# Mutating a minibinder against ribose 5-phosphate isomerase B

The target is ribose 5-phosphate isomerase B from Flavobacteriales, an enzyme that interconverts ribose 5-phosphate and ribulose 5-phosphate. The site spans one face of a helix, a neighbouring strand and nearby loops.

Target sequence: MNITIGSDHAGVEYKSEITHFLEQKKYKILDVGTYTKESVDYPDYAHLVAQEVMAGSEFGILICGSGNGVSMAANKHKGIRAAICWNKEIAKLARNHNNANIISLPARFLKKSDALKIIETFLSEGFDGGRHINRVNKI

Starting binder, 69 residues: DIITEIAIELYKYKELLLNGEGTSEVIERAKKIIKIAKDLLETDDSFSENRREFLKRIIKRLEKALAAQ

Here is the predicted structure of the unmutated complex.
């Protein structure tokens, strides 16, 4: 499974830990940056992740302070459904009901251990289909 | 790092071209950044294959946008 991951400066440490965790589980990770805590413009990374998901990465992962800005930027791309997830239940529903293909993590509001569990839930859940298909198609 | 910085520039020029903002200056700068990116790929073998393939995909997208001008 190919995954593309990106973050602004607030998410660098989370991104590093998530990447390591997923590589141990045999995921193929493309990390598009950033790599230091120097301030950067989060939309640059959200756009790269969104574009790679449209090009063949099955999922994208975005990390920033609140998750809002990267989600907004990613959602400008046709076919992208980025969801902010701050607990496992929201991550499950983002997959089951919304067929989200990008998860955004609000690093300032999560412990790293919780972020790993949220990611694991997101990646393990499927789309339920059924009545959700028409609703997702209107996005 | 240098791949990410170049990738962001390539993306930005692609977006300018696709949004109808393809002035002669934008077109010339896009050609220059493509050359820089291709030279990097030819001269530096220190990057992982998936990051090299990533840069190649972004180059190709900008080249496609240039061809449509």
């Amino acid at each position: 499974m190919n995954i593309t991951i990106g973050s602004d400066h607030a998410g660098v440490e989370y991104k590093s830990e998530i990447t390591h965790f997923l590589e141990q589980k045999k995921y193929k990770i493309l990390d598009v940056g950033t790599y230091t805590k120097e301030s950067v413009d989060y939309p640059d990374y959200a756009h790269l992740v969104a574009q790679e998901v449209m090009a063949g990465s099955e999922f994208g992962i975005l990390i920033c302070g609140s998750g809002n800005g990267v989600s907004m930027a990613a959602n400008k791309h046709k076919g992208i459904r980025a969801a902010i997830c701050w607990n496992k239940e929201i991550a499950k529903l983002a997959r089951n009901h919304n067929n989200a293909n990008i998860i955004s993590l609000p690093a300032r509001f999560l412990k790293k251990s919780d972020a790993l569990k949220i990611i694991e839930t997101f990646l393990s859940e499927g789309f339920d289909g059924g009545r959700h298909i028409n609703r997702v198609n209107k996005i | 790092d240098i791949i990410t910085e170049i990738a962001i520039e390539l993306y930005k020029y692609k977006e300018l071209l696709l949004n109808g903002e393809g002035t002669s200056e934008v077109i010339e700068r896009a050609k220059k950044i493509i050359k820089i990116a291709k030279d990097l790929l030819e001269t530096d073998d220190s990057f992982s294959e998936n990051r090299r393939e990533f840069l190649k995909r972004i180059i190709k997208r900008l080249e496609k946008a240039l061809a449509a001008q």

The binder meets this site mainly through helices 1 and 3. All structures and outcomes here are computed, not measured. Each mutant is built on the best design so far, the incumbent, and compared with it.

## 1. p.Asn50Gln + p.Arg61Lys

What would you expect these two helix 3 mutations to do to binding?

Result: A predicted improvement, and both carry forward. Gln50 keeps the hydrogen bond to the backbone of target Ile29 and adds contact with Leu30. Lys61 still rests against target Gln51 but loses arginine's salt bridge to Glu52. The added packing may outweigh that loss, though neither mutation is tested alone.

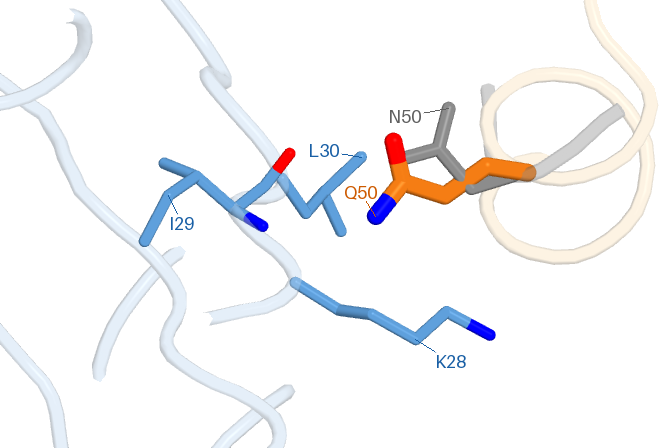
p.Asn50Gln beside target Lys28, Ile29 and Leu30, with the old side chain gray, the new one orange and target residues blue. Throughout, dashed lines are the polar contacts of just the one model drawn; the description keeps to bonds found in a majority of the models.

## 2. p.Phe54Tyr

Does this helix 3 mutation diminish binding?

Result: Yes, predicted binding is greatly diminished. Phe54 lies against target Leu30, Val32, Leu48 and Glu52, whereas the tyrosine mutant cannot be placed reliably. This largely hydrophobic patch probably accommodates an added hydroxyl poorly.

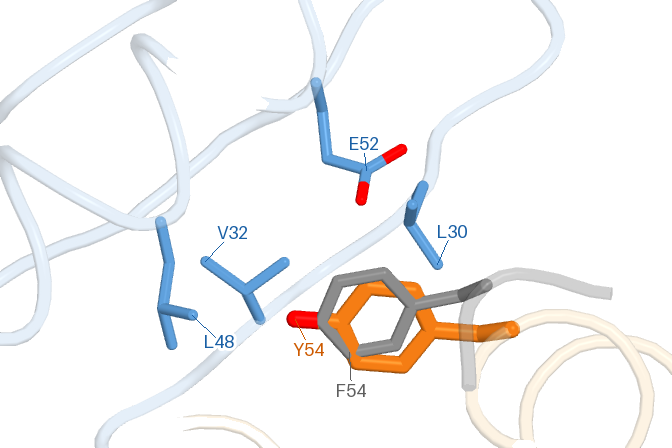
p.Phe54Tyr among target Leu30, Val32, Leu48 and Glu52.

## 3. p.Ile8Leu

Does binding rise with this swap in helix 1?

Result: No, it falls sharply in the model. Leucine touches target Asp44, Tyr45 and Leu48 just as isoleucine does, but binder Ala7 loses contact with Leu48. Moving the side chain's branch point may disturb how the helix sits.

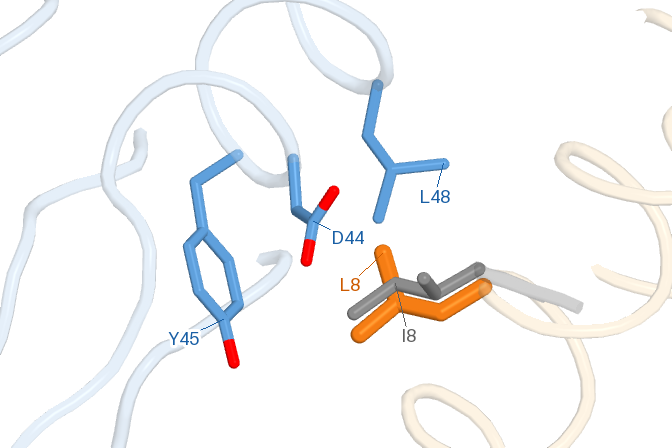
p.Ile8Leu against target Asp44, Tyr45 and Leu48.

## 4. p.Ala7Pro + p.Ile8Val + p.Lys12Arg

Is this helix 1 mutant a worse binder than the incumbent?

Result: Yes, it is predicted to bind worse. Arg12 keeps the salt bridge to target Asp44 and adds one to Asp41, but the smaller Val8 no longer reaches Leu48. Binder Thr4 loses its hydrogen bond to the backbone of target Val32 while gaining contact with Tyr35. Pro7 still touches target Leu48, though proline may distort the helix.

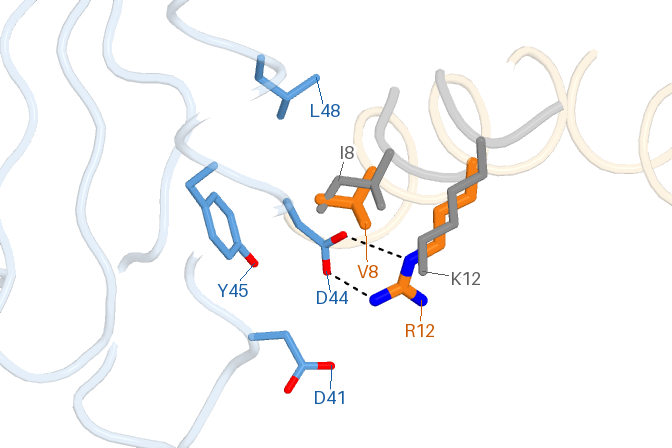
p.Ile8Val + p.Lys12Arg near target Asp41, Asp44, Tyr45 and Leu48.

## 5. p.Ile8Arg + p.Lys12His + p.Arg51Met

Do these changes across both helices make a better binder?

Result: No, a far poorer one by prediction, with no dependable placement on the target. In the incumbent, Ile8 packs against the target helix, Lys12 pairs with Asp44, and Arg51 hydrogen-bonds to Tyr35 and the Asp31 backbone. Burying a charge at position 8 could be costly, and methionine cannot replace those hydrogen bonds.

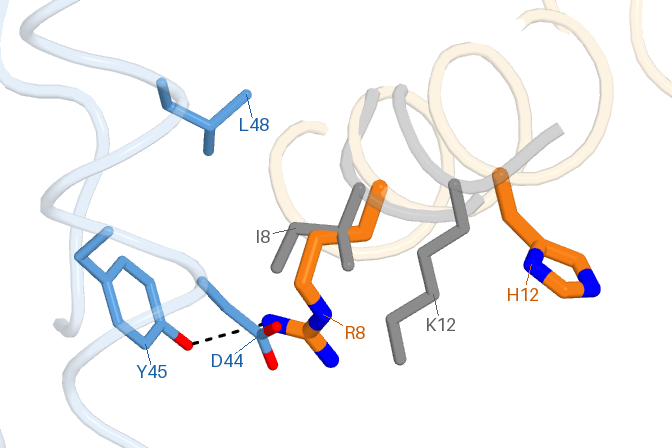
p.Ile8Arg + p.Lys12His near target Asp44, Tyr45 and Leu48.

## 6. p.Asp1Asn + p.Ile8Leu + p.Arg51Asp

True or false: this combination favors binding?

Result: False; it strongly disfavors modelled binding. Asn1 keeps the N-terminal contact with target Tyr35, but Asp51 gives up arginine's hydrogen bonds and only grazes Leu30. Leu8 retains isoleucine's partners, while binder Ala7 again parts from target Leu48, as in mutant 3.

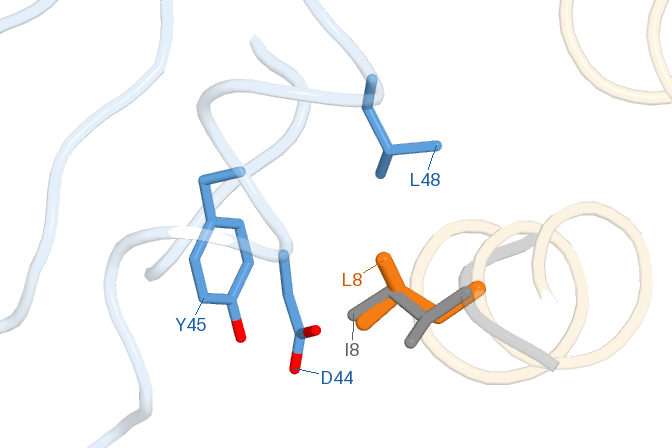
p.Ile8Leu beside target Asp44, Tyr45 and Leu48.

## 7. p.Tyr11Leu

What outcome would you anticipate from leucine at this helix 1 position?

Result: A large predicted decline. Tyr11 sits against target His47, Gln51 and His77, hydrogen-bonding to the last. Leucine contacts His47, Leu48 and Gln51 but misses His77, and binder Ala7 loses Leu48. This polar corner seems to suit tyrosine's reach and hydroxyl.

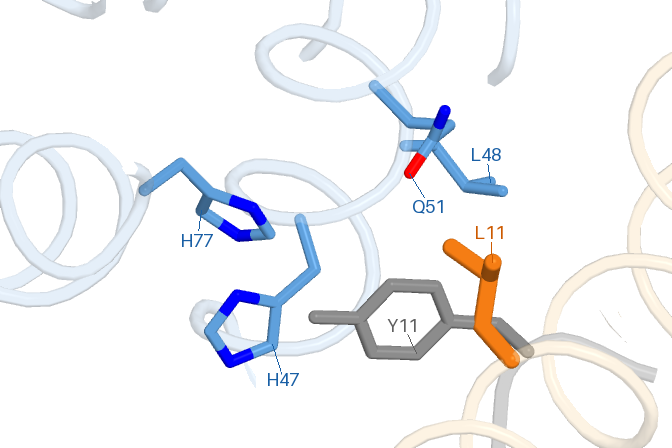
p.Tyr11Leu among target His47, Leu48, Gln51 and His77.

## 8. p.Tyr11Val + p.Gln50Thr

Is binding diminished in this double mutant?

Result: Yes, severely in the prediction, and its position on the target is uncertain. Shorter side chains plausibly sacrifice Tyr11's reach to target His77 and Gln50's to Ile29 and Leu30. Both replacements also branch at the beta carbon, which helices generally tolerate less well.

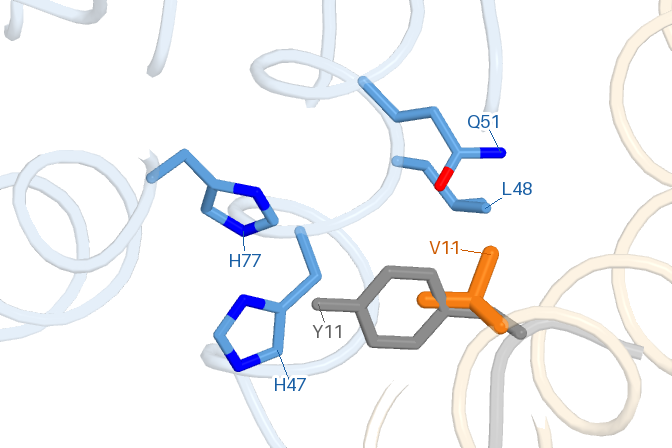
p.Tyr11Val near target His47, Leu48, Gln51 and His77.

## 9. p.Lys12His + p.Arg51Thr

Does binding rise when these two positive residues are replaced?

Result: No, computed binding drops steeply. His12 makes a hydrogen bond to target Asp44 in place of the salt bridge. Thr51 merely brushes target Leu30, losing the bonds to Asp31 and Tyr35. Either change could contribute.

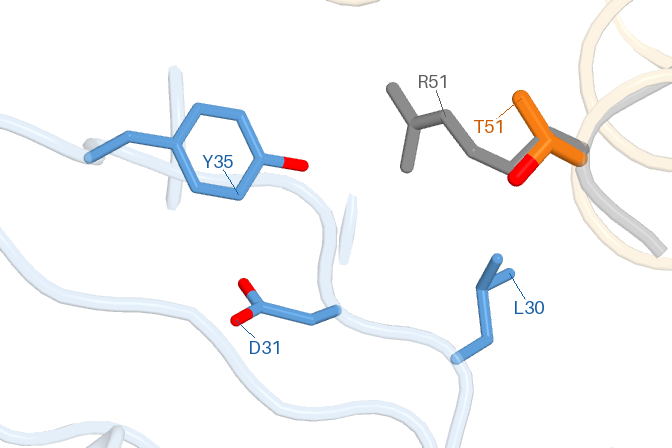
p.Arg51Thr beside target Leu30, Asp31 and Tyr35.

## 10. p.Ile8Phe + p.Lys14Gln + p.Arg57Asn

Does this mutant bind worse than the incumbent?

Result: Yes, far worse in the model, which finds no convincing bound arrangement. Phenylalanine may crowd Ile8's place against the target helix. The other mutations put Lys14's hydrogen bond to target Gln51 at risk and remove the charge that pairs Arg57 with target Glu52.

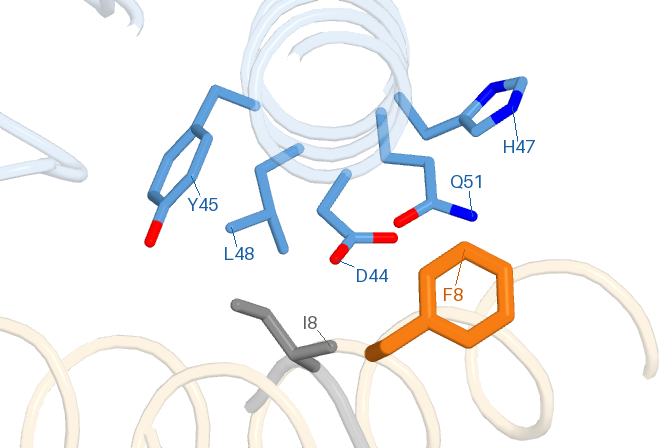
p.Ile8Phe near target Asp44, Tyr45, His47, Leu48 and Gln51.

## 11. p.Arg51Leu + p.Lys61Gln

Is this helix 3 variant the better binder?

Result: No, it is predicted to be poorer. Gln61 adds a hydrogen bond to target Gln51. Leu51 trades the bonds to target Asp31 and Tyr35 for packing against Leu30, which binder Gln50 stops touching. The new contacts apparently do not compensate.

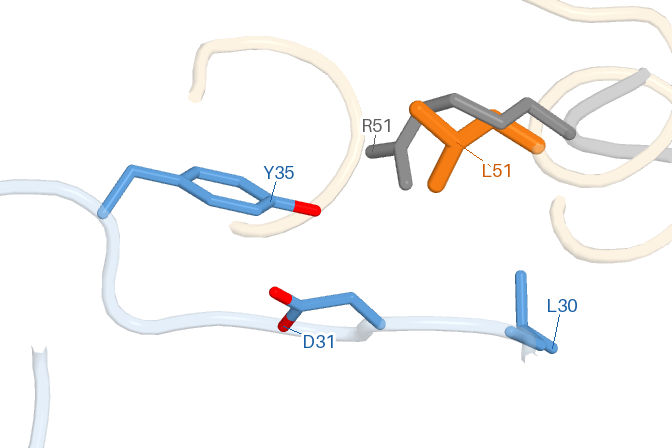
p.Arg51Leu beside target Leu30, Asp31 and Tyr35.

## 12. p.Ile58Gln + p.Lys61Arg + p.Leu62Asn

True or false: these helix 3 mutations favor binding?

Result: True, by prediction, and all three join the incumbent. Where Ile58 only skims the target helix, Gln58 hydrogen-bonds to its Gln51. Arg61 restores the salt bridge to target Glu52, and position 62 makes no lasting target contact before or after. These gains seem to outweigh losses on helix 1, where Lys12 lets go of target Asp44 and Lys14 loses its bond to Gln51.

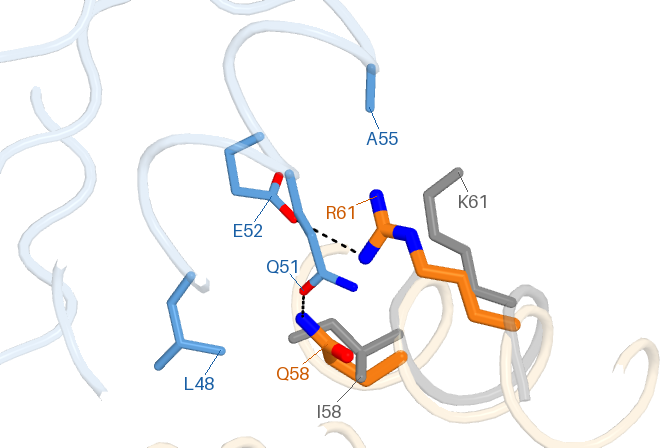
p.Ile58Gln + p.Lys61Arg facing target Leu48, Gln51, Glu52 and Ala55.

## 13. p.Gln50Lys + p.Arg51Gln + p.Arg57Lys

What would you expect from these polar swaps along helix 3?

Result: A large decline in predicted binding. Lys50 exchanges packing on target Leu30 for a bond to the Ile29 backbone, and Lys57 keeps the Glu52 salt bridge. Binder Lys14 and Gln58 even gain bonds to target Gln51 and Glu52, respectively. However, binder Gln51 holds no steady contact and Ala7 loses target Leu48. Losing Arg51's hydrogen bonds is a likely cause.

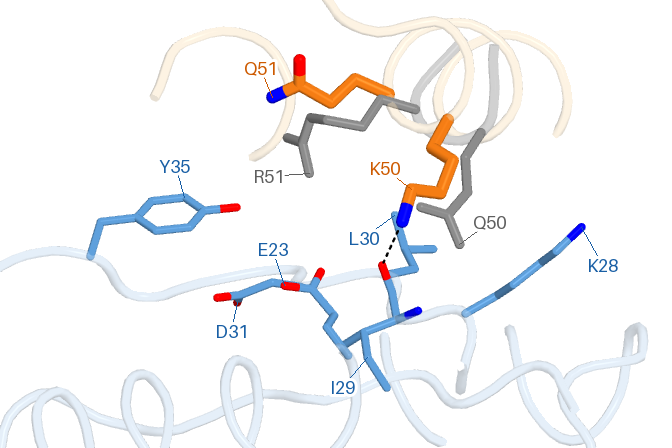
p.Gln50Lys + p.Arg51Gln near target Ile29, Leu30, Asp31 and Tyr35.

## 14. p.Asp1Asn

Does this N-terminal mutation diminish binding on its own?

Result: No, predicted binding is enhanced, and Asn1 is kept. Both residues rest against target Tyr35, so the contacts do not explain the gain. Removing a negative charge near an acidic surface may help, a benefit perhaps masked by the other mutations in mutant 6.

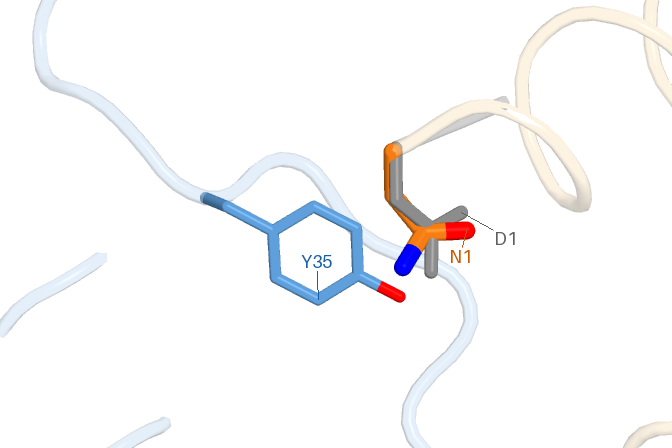
p.Asp1Asn beside target Tyr35.

## 15. p.Thr4Ala

Does binding rise with alanine at this helix 1 position?

Result: No, it is computed to fall. Thr4 hydrogen-bonds to target Tyr35 and the Val32 backbone while packing against Val32 and Tyr45. Alanine, smaller and lacking a hydroxyl, makes only glancing contacts, which probably explains the drop. Binder Tyr11 also loses a hydrogen bond to target His47.

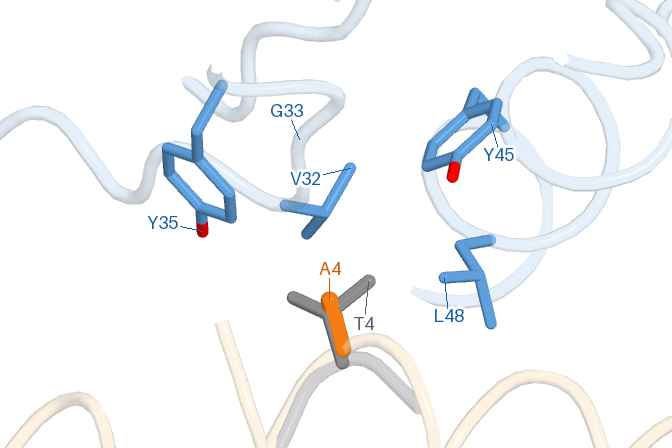
p.Thr4Ala among target Val32, Gly33, Tyr35, Tyr45 and Leu48.

## 16. p.Arg51Tyr + p.Phe54Tyr

Do two tyrosines on helix 3 make a worse binder?

Result: Yes, modelled binding is worse. Tyr51 leans on target Leu30 without arginine's hydrogen bonds, and Tyr54 keeps Leu30, Val32 and Glu52 but loses Leu48. Helix 1's contacts shift too: Thr4 trades its hydrogen bonds for packing on target Tyr35, and Tyr11 touches Leu48 in place of Ala7.

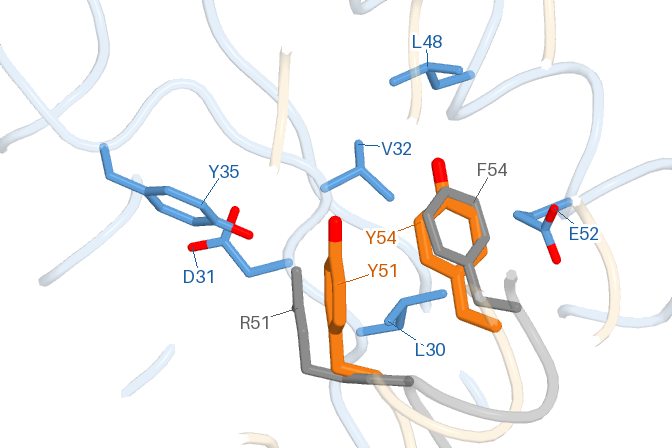
p.Arg51Tyr + p.Phe54Tyr near target Leu30, Asp31, Val32, Tyr35, Leu48 and Glu52.

## 17. p.Ile8Leu + p.Phe54Tyr

Together, do these mutations give a better binder than the incumbent?

Result: No, a much poorer one in the prediction. Leu8 reaches target Leu48, which Ile8 no longer touches in this incumbent, but binder Tyr54 and Ala7 both lose it. Tyr11's bond to target His47 also disappears. Neither mutation appears to rescue the other.

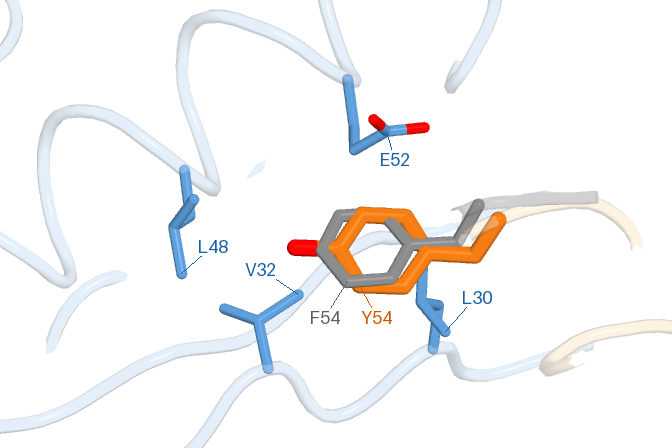
p.Phe54Tyr against target Leu30, Val32, Leu48 and Glu52.

## What this target wants from a binder

The best design is mutant 14: NIITEIAIELYKYKELLLNGEGTSEVIERAKKIIKIAKDLLETDDSFSEQRREFLKRQIKRNEKALAAQ

It carries p.Asp1Asn + p.Asn50Gln + p.Ile58Gln + p.Leu62Asn, with position 61 back at arginine. It is predicted to bind far better than the start, with a confidently modelled interface.

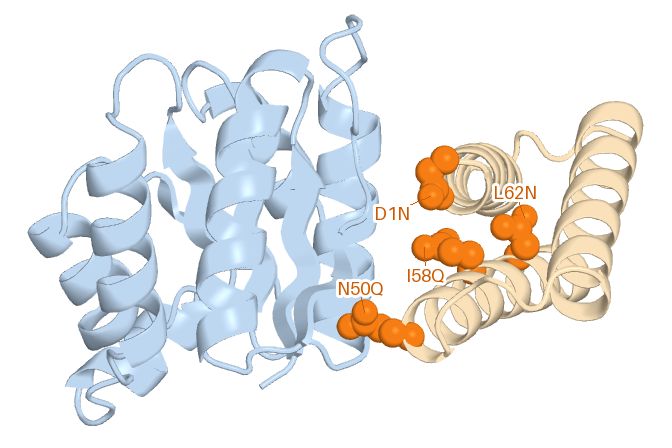
The final complex, with the target pale blue, the binder pale orange and side chains that differ from the start as orange spheres.

At the centre, the predictions favor closely fitted hydrophobic side chains: Phe54 on target Leu30, Val32 and Leu48, and Ile8 on Asp44 and Tyr45. Even tyrosine at 54 or leucine at 8 is costly alone. Every mutant that loses Ala7's contact with target Leu48 also fares worse.

Around that centre, they favor polar side chains with the right reach: Thr4 for target Val32 and Tyr35, Tyr11 for His47 and His77, and Arg51 for Asp31 and Tyr35. All replacements of Arg51 lose, although each comes with other mutations. Neutral asparagine beats aspartate at position 1. With less direct evidence, Gln50 suits target Leu30, Gln58 suits target Gln51, and Arg57 and Arg61 complement target Glu52. The Lys12 salt bridge appears dispensable.

The predictions argue against reshaping the hydrophobic centre, shortening Thr4 or Tyr11, or giving up Arg51, even when new contacts appear elsewhere.